Fitting a nanobody to a cupin barrel protein

A tyrosine on one of the target's strands sits where two loops of the binder, CDR2 and CDR3, come together. The target is a Cupin 2 conserved barrel domain-containing protein from Gammaproteobacteria, possibly one domain of it, and the binder is a nanobody. Every structure and outcome here is a computed prediction, with no affinity measurement behind it.

Target sequence: MTIEELEADWSRRGFSFGIGIIKANDGIKEAVHDDVNELVLMESGEYEFTLGGKTFLQEGNVEVLIPVGTTHSIKNLGAKDSKIYYGYKPK

Starting nanobody: DVQLVESGGGLVHPGGSLRLSCAASGRTFSTYTMGWFRQAPGKDREFVAAIRGSGSVEYYADSVQGRFTISRDNDKNSVYLQMNSLKPEDTAVYYCAAARDNPPTLIERYYLYWGRGTQVTVSS

Modelled complex:
């Protein structure tokens, strides 16, 4: 799926769309969003997610929904920075 | 409380580059998500880029991805926006903003502290 196709898909579902970079062996620690649902998709690599106290491994190129009010962490386990696609939808 | 002062704006031809700086005062700079927003004449203010407190994740609006780079230097309490391949559409007042912790980066109301802005003009 191209970036344009991904953006169109998220827009149809009511999500915004942005592009970022998640640094190797680093990430987001203990975030929570009180008023939006979030979609994230890392372009490649392997990640450690914590969602609502449950930790799991997730390959890149798989969409992950972070529900509103869910405390979360994301760590890039790889040796390279990766693109992250992110979007928010009001609850 | 945090005070923010932008600098580095100016006039540049299309295809050119500028580097914006934002100097922050106050304690705990490294705990803030720092963002850049811009407002063109007659338009709403829009998100440009943001960076998490440790520098671990950078976020970009689709319209600037690949051309702009956000960075921070926590020892100097500063955040930067390197703007390359500038287009007339990038003409705007650019604002530095700070939000506590890790809020949704593009949502303006989470940014509690704002600079006065610096003008960027891209024109032949």
């Amino acid at each position: 799926m191209t970036i344009e196709e991904l953006e169109a898909d998220w827009s149809r579902r009511g999500f915004s769309f942005g592009i970022g970079i998640i640094k190797a062996n680093d990430g987001i620690k203990e975030a929570v969003h009180d008023d939006v649902n979030e979609l994230v998709l890392m372009e490649s690599g392997e990640y450690e997610f914590t969602l609502g106290g449950k930790t799991f491994l997730q390959e890149g190129n798989v969409e992950v929904l972070i529900p509103v009010g869910t405390t979360h962490s994301i760590k890039n386990l790889g040796a390279k920075d990766s693109k992250i696609y992110y979007g928010y939808k009001p609850k | 409380d945090v005070q923010l002062v932008e600098s580095g704006g100016g006039l540049v031809h299309p295809g050119g580059s500028l580097r914006l700086s934002c100097a922050a005062s106050g304690r705990t700079f490294s705990t803030y998500t720092m963002g850049w927003f811009r407002q063109a004449p007659g338009k709403d203010r829009e998100f440009v880029a943001a960076i998490r407190g440790s520098g671990s994740v950078e976020y970009y609006a689709d319209s600037v991805q690949g051309r702009f780079t956000i960075s921070r230097d926590n020892d100097k309490n500063s955040v930067y926006l390197q703007m390359n391949s500038l287009k007339p559409e990038d003409t705007a007042v650019y604002y530095c903003a700070a939000a506590r912790d890790n809020p949704p980066t593009l949502i303006e109301r989470y940014y509690l502290y704002w600079g006065r802005g610096t003008q960027v003009t891209v024109s032949s």

Nanobody residues are numbered sequentially along the chain. Each variant makes one substitution in the best design so far and is carried forward only if it improves on that design.

1. Problem: The binder's Gly55, in CDR2, only grazes the target's Lys23. Suppose someone swapped in serine, Gly55Ser. Would that be an upgrade for predicted binding? Solution: No, a large downgrade. Serine also just grazes Lys23. The binder's Leu106 gains the target's Tyr86, but its Val57 loses Ile22 and Ile28, and its Glu58 stops resting against Lys23. The loop may need a backbone shape that glycine adopts most easily.

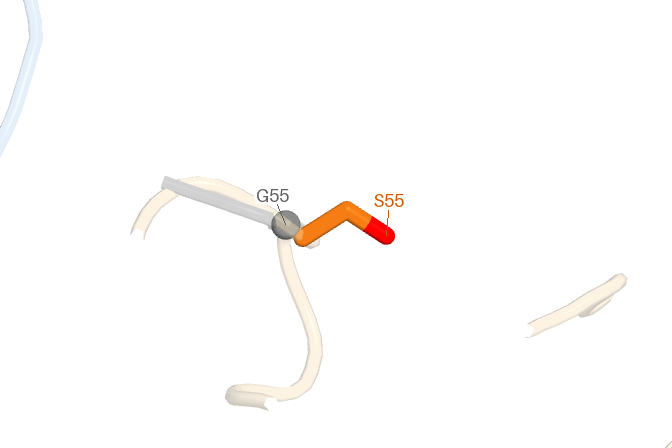
Gly55Ser, with no target residue near enough to draw; close-ups show the old side chain in gray, the new in orange and target residues in blue. The close-ups each come from a single predicted structure, whose polar contacts are dashed; a bond that most other predictions lack is treated as absent in the text.

2. Problem: Next door, the binder's Ser54 brushes the target's Asp26. How would predicted binding shift with Ser54Asn? Solution: It would probably not shift. Asparagine skims Asp26 and Lys29, and the binder's Asn102 gains a hydrogen bond to the backbone of the target's Glu30. Position 54 seems too peripheral to matter much.

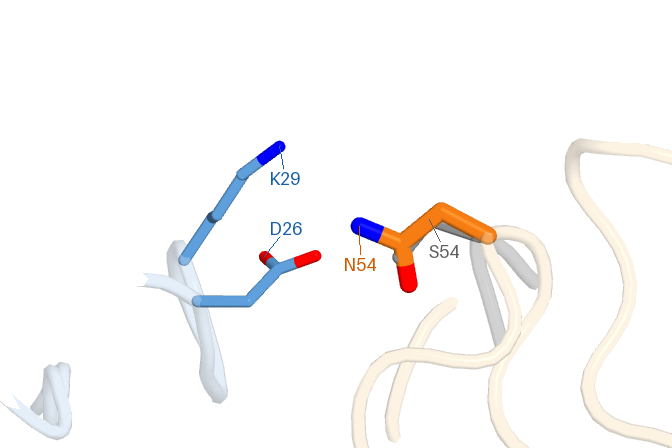
Ser54Asn with the target's Asp26 and Lys29.

3. Problem: The binder's Tyr59, in CDR2, leans against the target's Tyr86. Is Tyr59Lys a predicted upgrade over the best design so far? Solution: No, it's a large downgrade. The variant cannot be placed reliably on the target. A flexible, charged chain is probably a poor replacement for a flat ring against an aromatic neighbour.

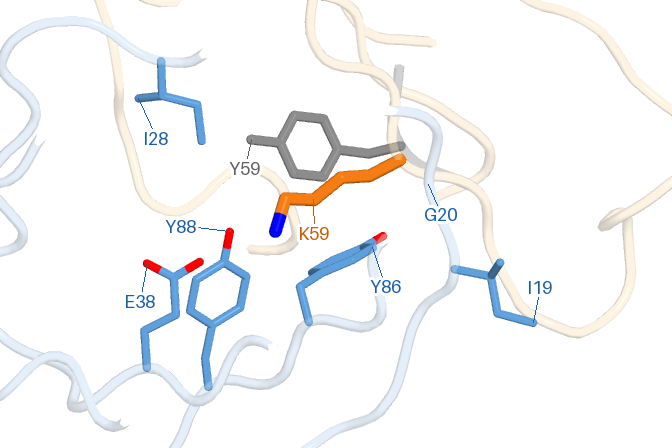
Tyr59Lys, laid onto the earlier design's pose, with target residues including Ile19, Ile28, Glu38 and Tyr86.

4. Problem: In CDR3, the binder's Leu106 rests against the target's Tyr88. Suppose someone swapped in methionine, Leu106Met. Would that be an upgrade for predicted binding? Solution: Yes, an upgrade, and Met106 is carried forward. It touches both Tyr86 and Tyr88. In this setting, a longer and more flexible nonpolar chain may span the rings more easily.

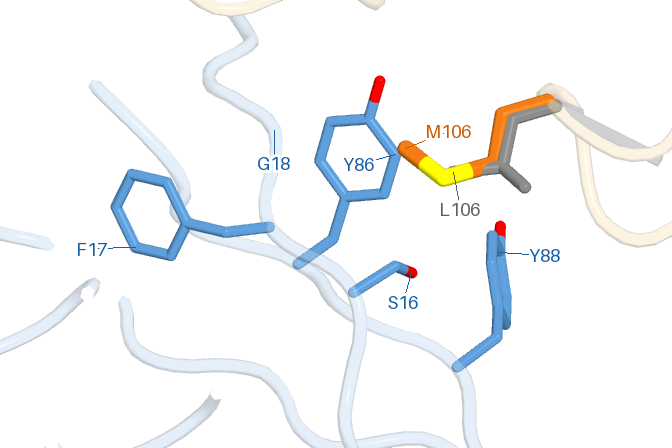
Leu106Met with the target's Ser16, Phe17, Gly18, Tyr86 and Tyr88.

5. Problem: The binder's Met106 now lies against the target's Tyr86 and Tyr88. How would predicted binding shift with Met106Lys? Solution: It would likely weaken. Lysine keeps both tyrosine contacts and adds a hydrogen bond to the backbone of the target's Phe17. That bond presumably fails to repay the cost of drawing a charge out of water and into a largely nonpolar patch.

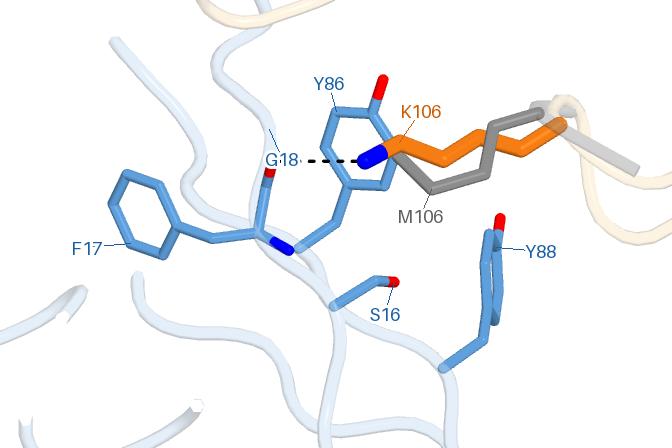
Met106Lys with the target's Ser16, Phe17, Gly18, Tyr86 and Tyr88.

6. Problem: Return to the binder's Tyr59, against the target's Tyr86. Is Tyr59Val a predicted upgrade over the best design so far? Solution: No, it's a large downgrade, with no dependable binding arrangement. Valine is nonpolar, but it is probably too short to fill the ring's place.

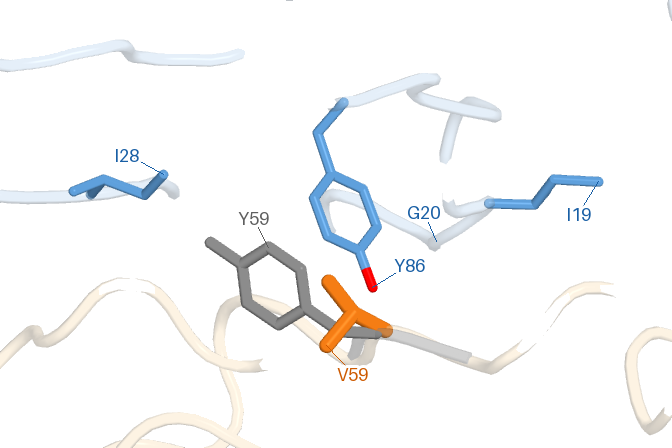
Tyr59Val with the target's Ile19, Gly20, Ile28 and Tyr86.

7. Problem: The binder's Tyr110, in CDR3, hydrogen-bonds to the target's Asp35. Suppose someone swapped in glutamine, Tyr110Gln. Would that be an upgrade for predicted binding? Solution: No, more of a wash, so tyrosine stays. Glutamine also bonds to Asp35, suggesting that a hydrogen-bond donor serves here with or without a ring.

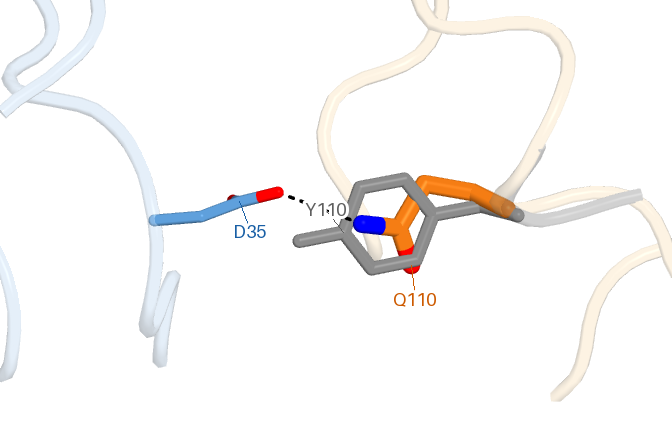
Tyr110Gln with the target's Asp35.

8. Problem: The binder's Tyr59 meets the target's Tyr86 with a side chain that is both aromatic and polar. How would predicted binding shift with Tyr59Asn? Solution: It would likely weaken a great deal. The variant finds no trustworthy position on the target. A small polar group apparently cannot stand in for the ring.

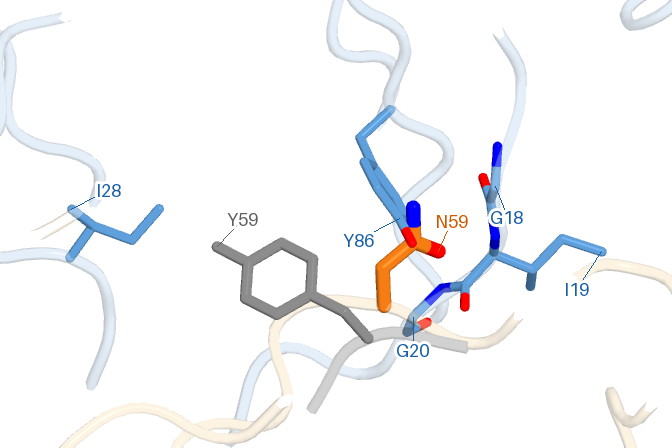
Tyr59Asn, laid onto the earlier design's pose, with the target's Gly18, Ile19, Gly20, Ile28 and Tyr86.

9. Problem: Tryptophan offers a larger ring system where the binder's Tyr59 touches the target's Tyr86. Is Tyr59Trp a predicted upgrade over the best design so far? Solution: No, it's a large downgrade. Tryptophan still touches Tyr86, but the backbones of the binder's Tyr60 and Asn102 lose their hydrogen bonds to the target's Tyr86 and His33, respectively. The extra bulk may push the partners out of alignment.

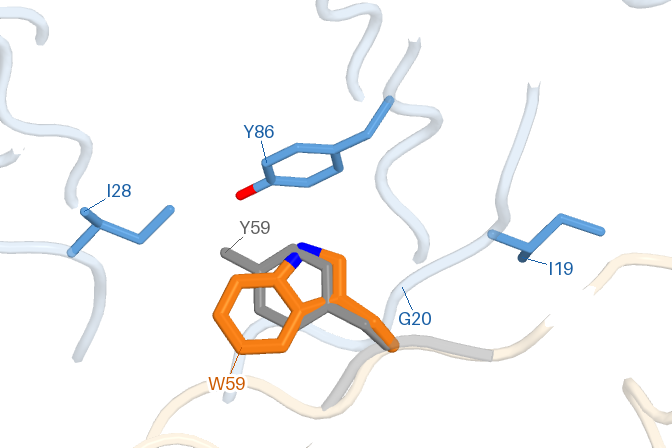
Tyr59Trp with the target's Ile19, Gly20, Ile28 and Tyr86.

10. Problem: The binder's Glu58, in CDR2, pairs backbone to backbone with the target's Ile21, lies against Ile21 and Lys23, and forms a salt bridge with Lys23. Suppose someone swapped in valine, Glu58Val. Would that be an upgrade for predicted binding? Solution: No, a large downgrade. Valine keeps the Ile21 contacts but loses Lys23. The binder's Ile107 gains the target's Tyr88, while the backbone bonds from its Tyr60 to Tyr86 and from its Asn102 to His33 disappear. The charge pair probably helps hold the whole interface in position.

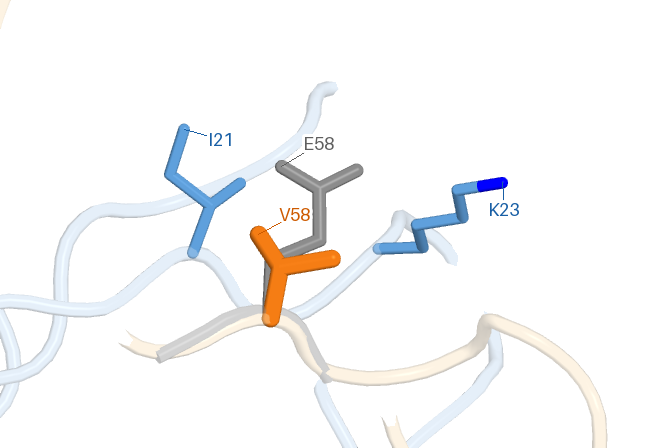
Glu58Val with the target's Ile21 and Lys23.

11. Problem: The binder's Thr105, in CDR3, hydrogen-bonds through its backbone to the target's Tyr88. How would predicted binding shift with Thr105Val? Solution: It would probably strengthen, and Val105 joins Met106 in the best design so far. The backbone bond survives, and the side chain now contacts Tyr86. Valine has nearly threonine's shape with a methyl in place of the hydroxyl, which likely suits this aromatic surface better.

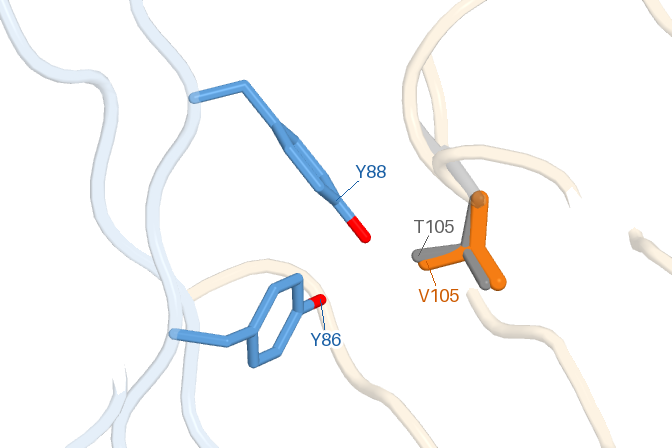
Thr105Val with the target's Tyr86 and Tyr88.

12. Problem: The binder's Tyr59 still rests against the target's Tyr86. Is Tyr59Phe, which removes only the hydroxyl, a predicted upgrade over the best design so far? Solution: No, it's a downgrade, though a milder one than the other substitutions here. Phenylalanine keeps the Tyr86 contact, while the binder's Ile107 loses the target's Val36. The ring seems to do much of the work, but the contacts do not explain what the hydroxyl adds.

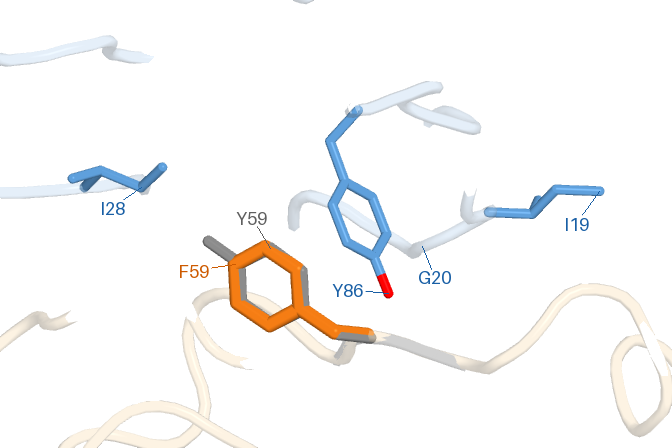
Tyr59Phe with the target's Ile19, Gly20, Ile28 and Tyr86.

13. Problem: The binder's Asn102, in CDR3, touches the target's Ile28 and Ala31, and its backbone bonds to His33. Suppose someone swapped in phenylalanine, Asn102Phe. Would that be an upgrade for predicted binding? Solution: No, a downgrade. Phenylalanine keeps Ala31 and the His33 bond but loses Ile28, and the binder's Ile107 parts from the target's Val36. The ring may be too bulky to settle where asparagine does.

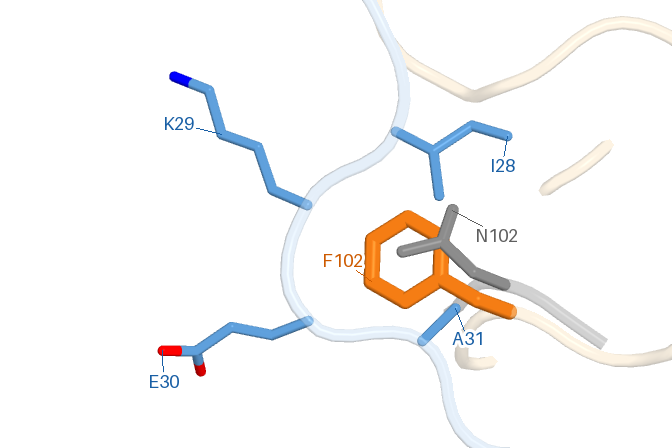
Asn102Phe with the target's Ile28, Lys29, Glu30 and Ala31.

14. Problem: The binder's Met106 touches the target's Tyr86 and Tyr88, now with Val105 beside it. How would predicted binding shift with the reversal Met106Leu? Solution: It would probably not shift, so methionine stays. Leucine now reaches both tyrosines, although the binder's Ile107 loses the target's Val36. Methionine's earlier advantage seems to depend on its surroundings: next to Val105, either nonpolar chain serves.

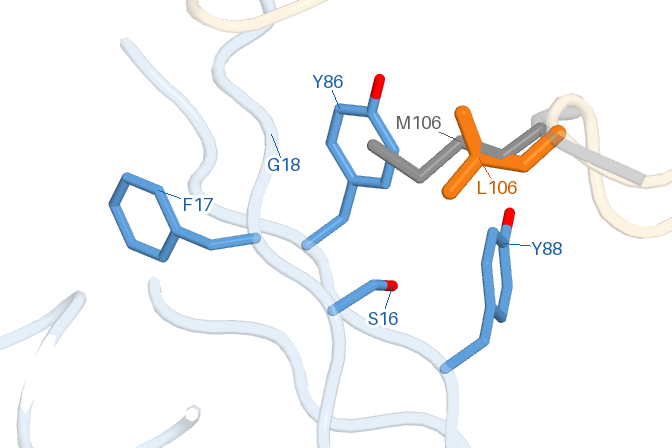
Met106Leu with the target's Ser16, Phe17, Gly18, Tyr86 and Tyr88.

15. Problem: The binder's Ile107, in CDR3, sits against the target's Val36. Is Ile107Phe a predicted upgrade over the best design so far? Solution: No, it's a sideways move. Phenylalanine contacts Tyr88 instead. The binder's Met106 gains the target's Ser16, while its Tyr110 stops leaning on Asp35. The gains and losses plausibly cancel.

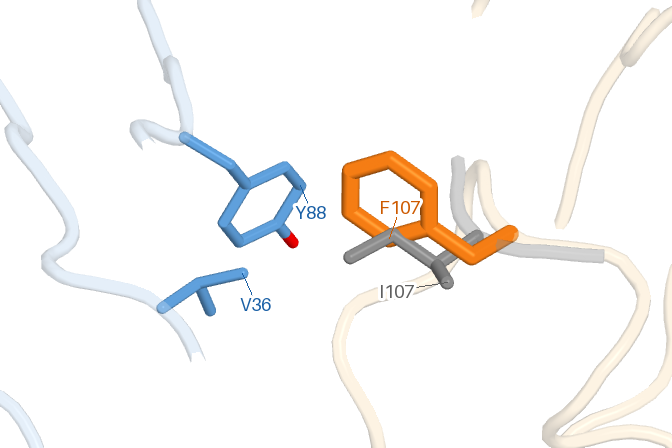
Ile107Phe with the target's Val36 and Tyr88.

16. Problem: The binder's Ser54 makes only glancing contact with the target's Asp26. Suppose someone swapped in glutamine, Ser54Gln. Would that be an upgrade for predicted binding? Solution: No, more of a wash. Glutamine makes no lasting contact with the target, which again suggests a position at the rim of the interface.

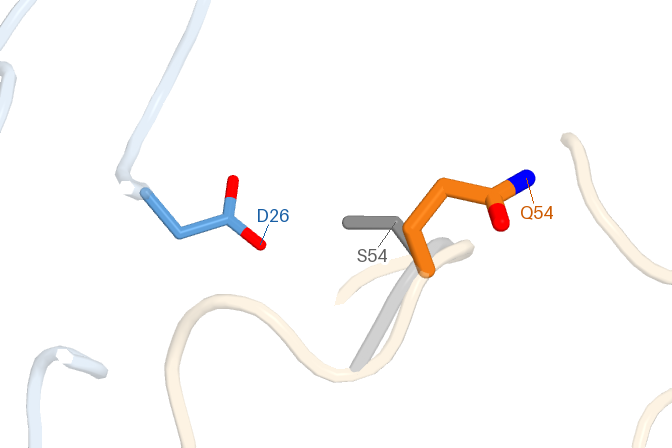
Ser54Gln with the target's Asp26.

The best design overall carries Thr105Val/Leu106Met. It is predicted to bind far better than the starting nanobody, and its interface is modelled with confidence.

Final nanobody: DVQLVESGGGLVHPGGSLRLSCAASGRTFSTYTMGWFRQAPGKDREFVAAIRGSGSVEYYADSVQGRFTISRDNDKNSVYLQMNSLKPEDTAVYYCAAARDNPPVMIERYYLYWGRGTQVTVSS

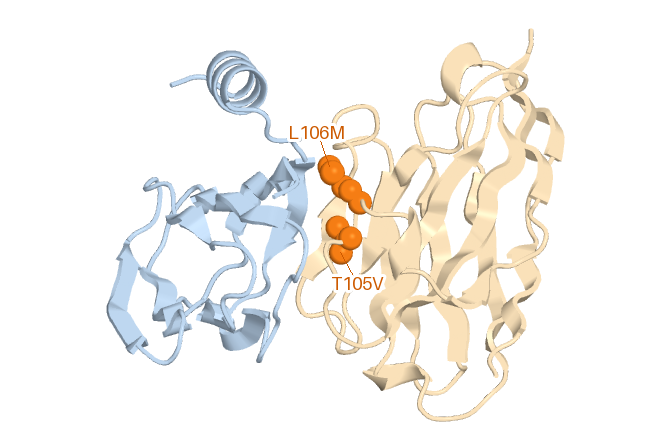
The final complex, with the target in pale blue, the binder in pale orange and the side chains that differ from the start as orange spheres.

What does this target want? The predictions favor nonpolar side chains against its Tyr86 and Tyr88: valine at binder position 105 and, beside that valine, methionine or leucine at 106. They favor keeping the backbone pairing of the binder's Ser56, Glu58 and Tyr60 with the target's Lys23, Ile21 and Ile19, along with glycine at 55, glutamate at 58 for the Lys23 salt bridge, and above all tyrosine at 59, where every replacement tried does worse.

The binder's Pro104, against the target's His33, Val36 and Tyr88, and its Arg109, salt-bridged to Asp35, also belong to the interface but go untested. There is latitude at binder position 54 for small or medium polar residues, at 107 for isoleucine or phenylalanine, and at 110 for tyrosine or glutamine as a donor to Asp35. The predictions argue against serine at 55, losing the charge at 58, a bulky ring at 102 and a positive charge at 106, even when it brings an extra hydrogen bond.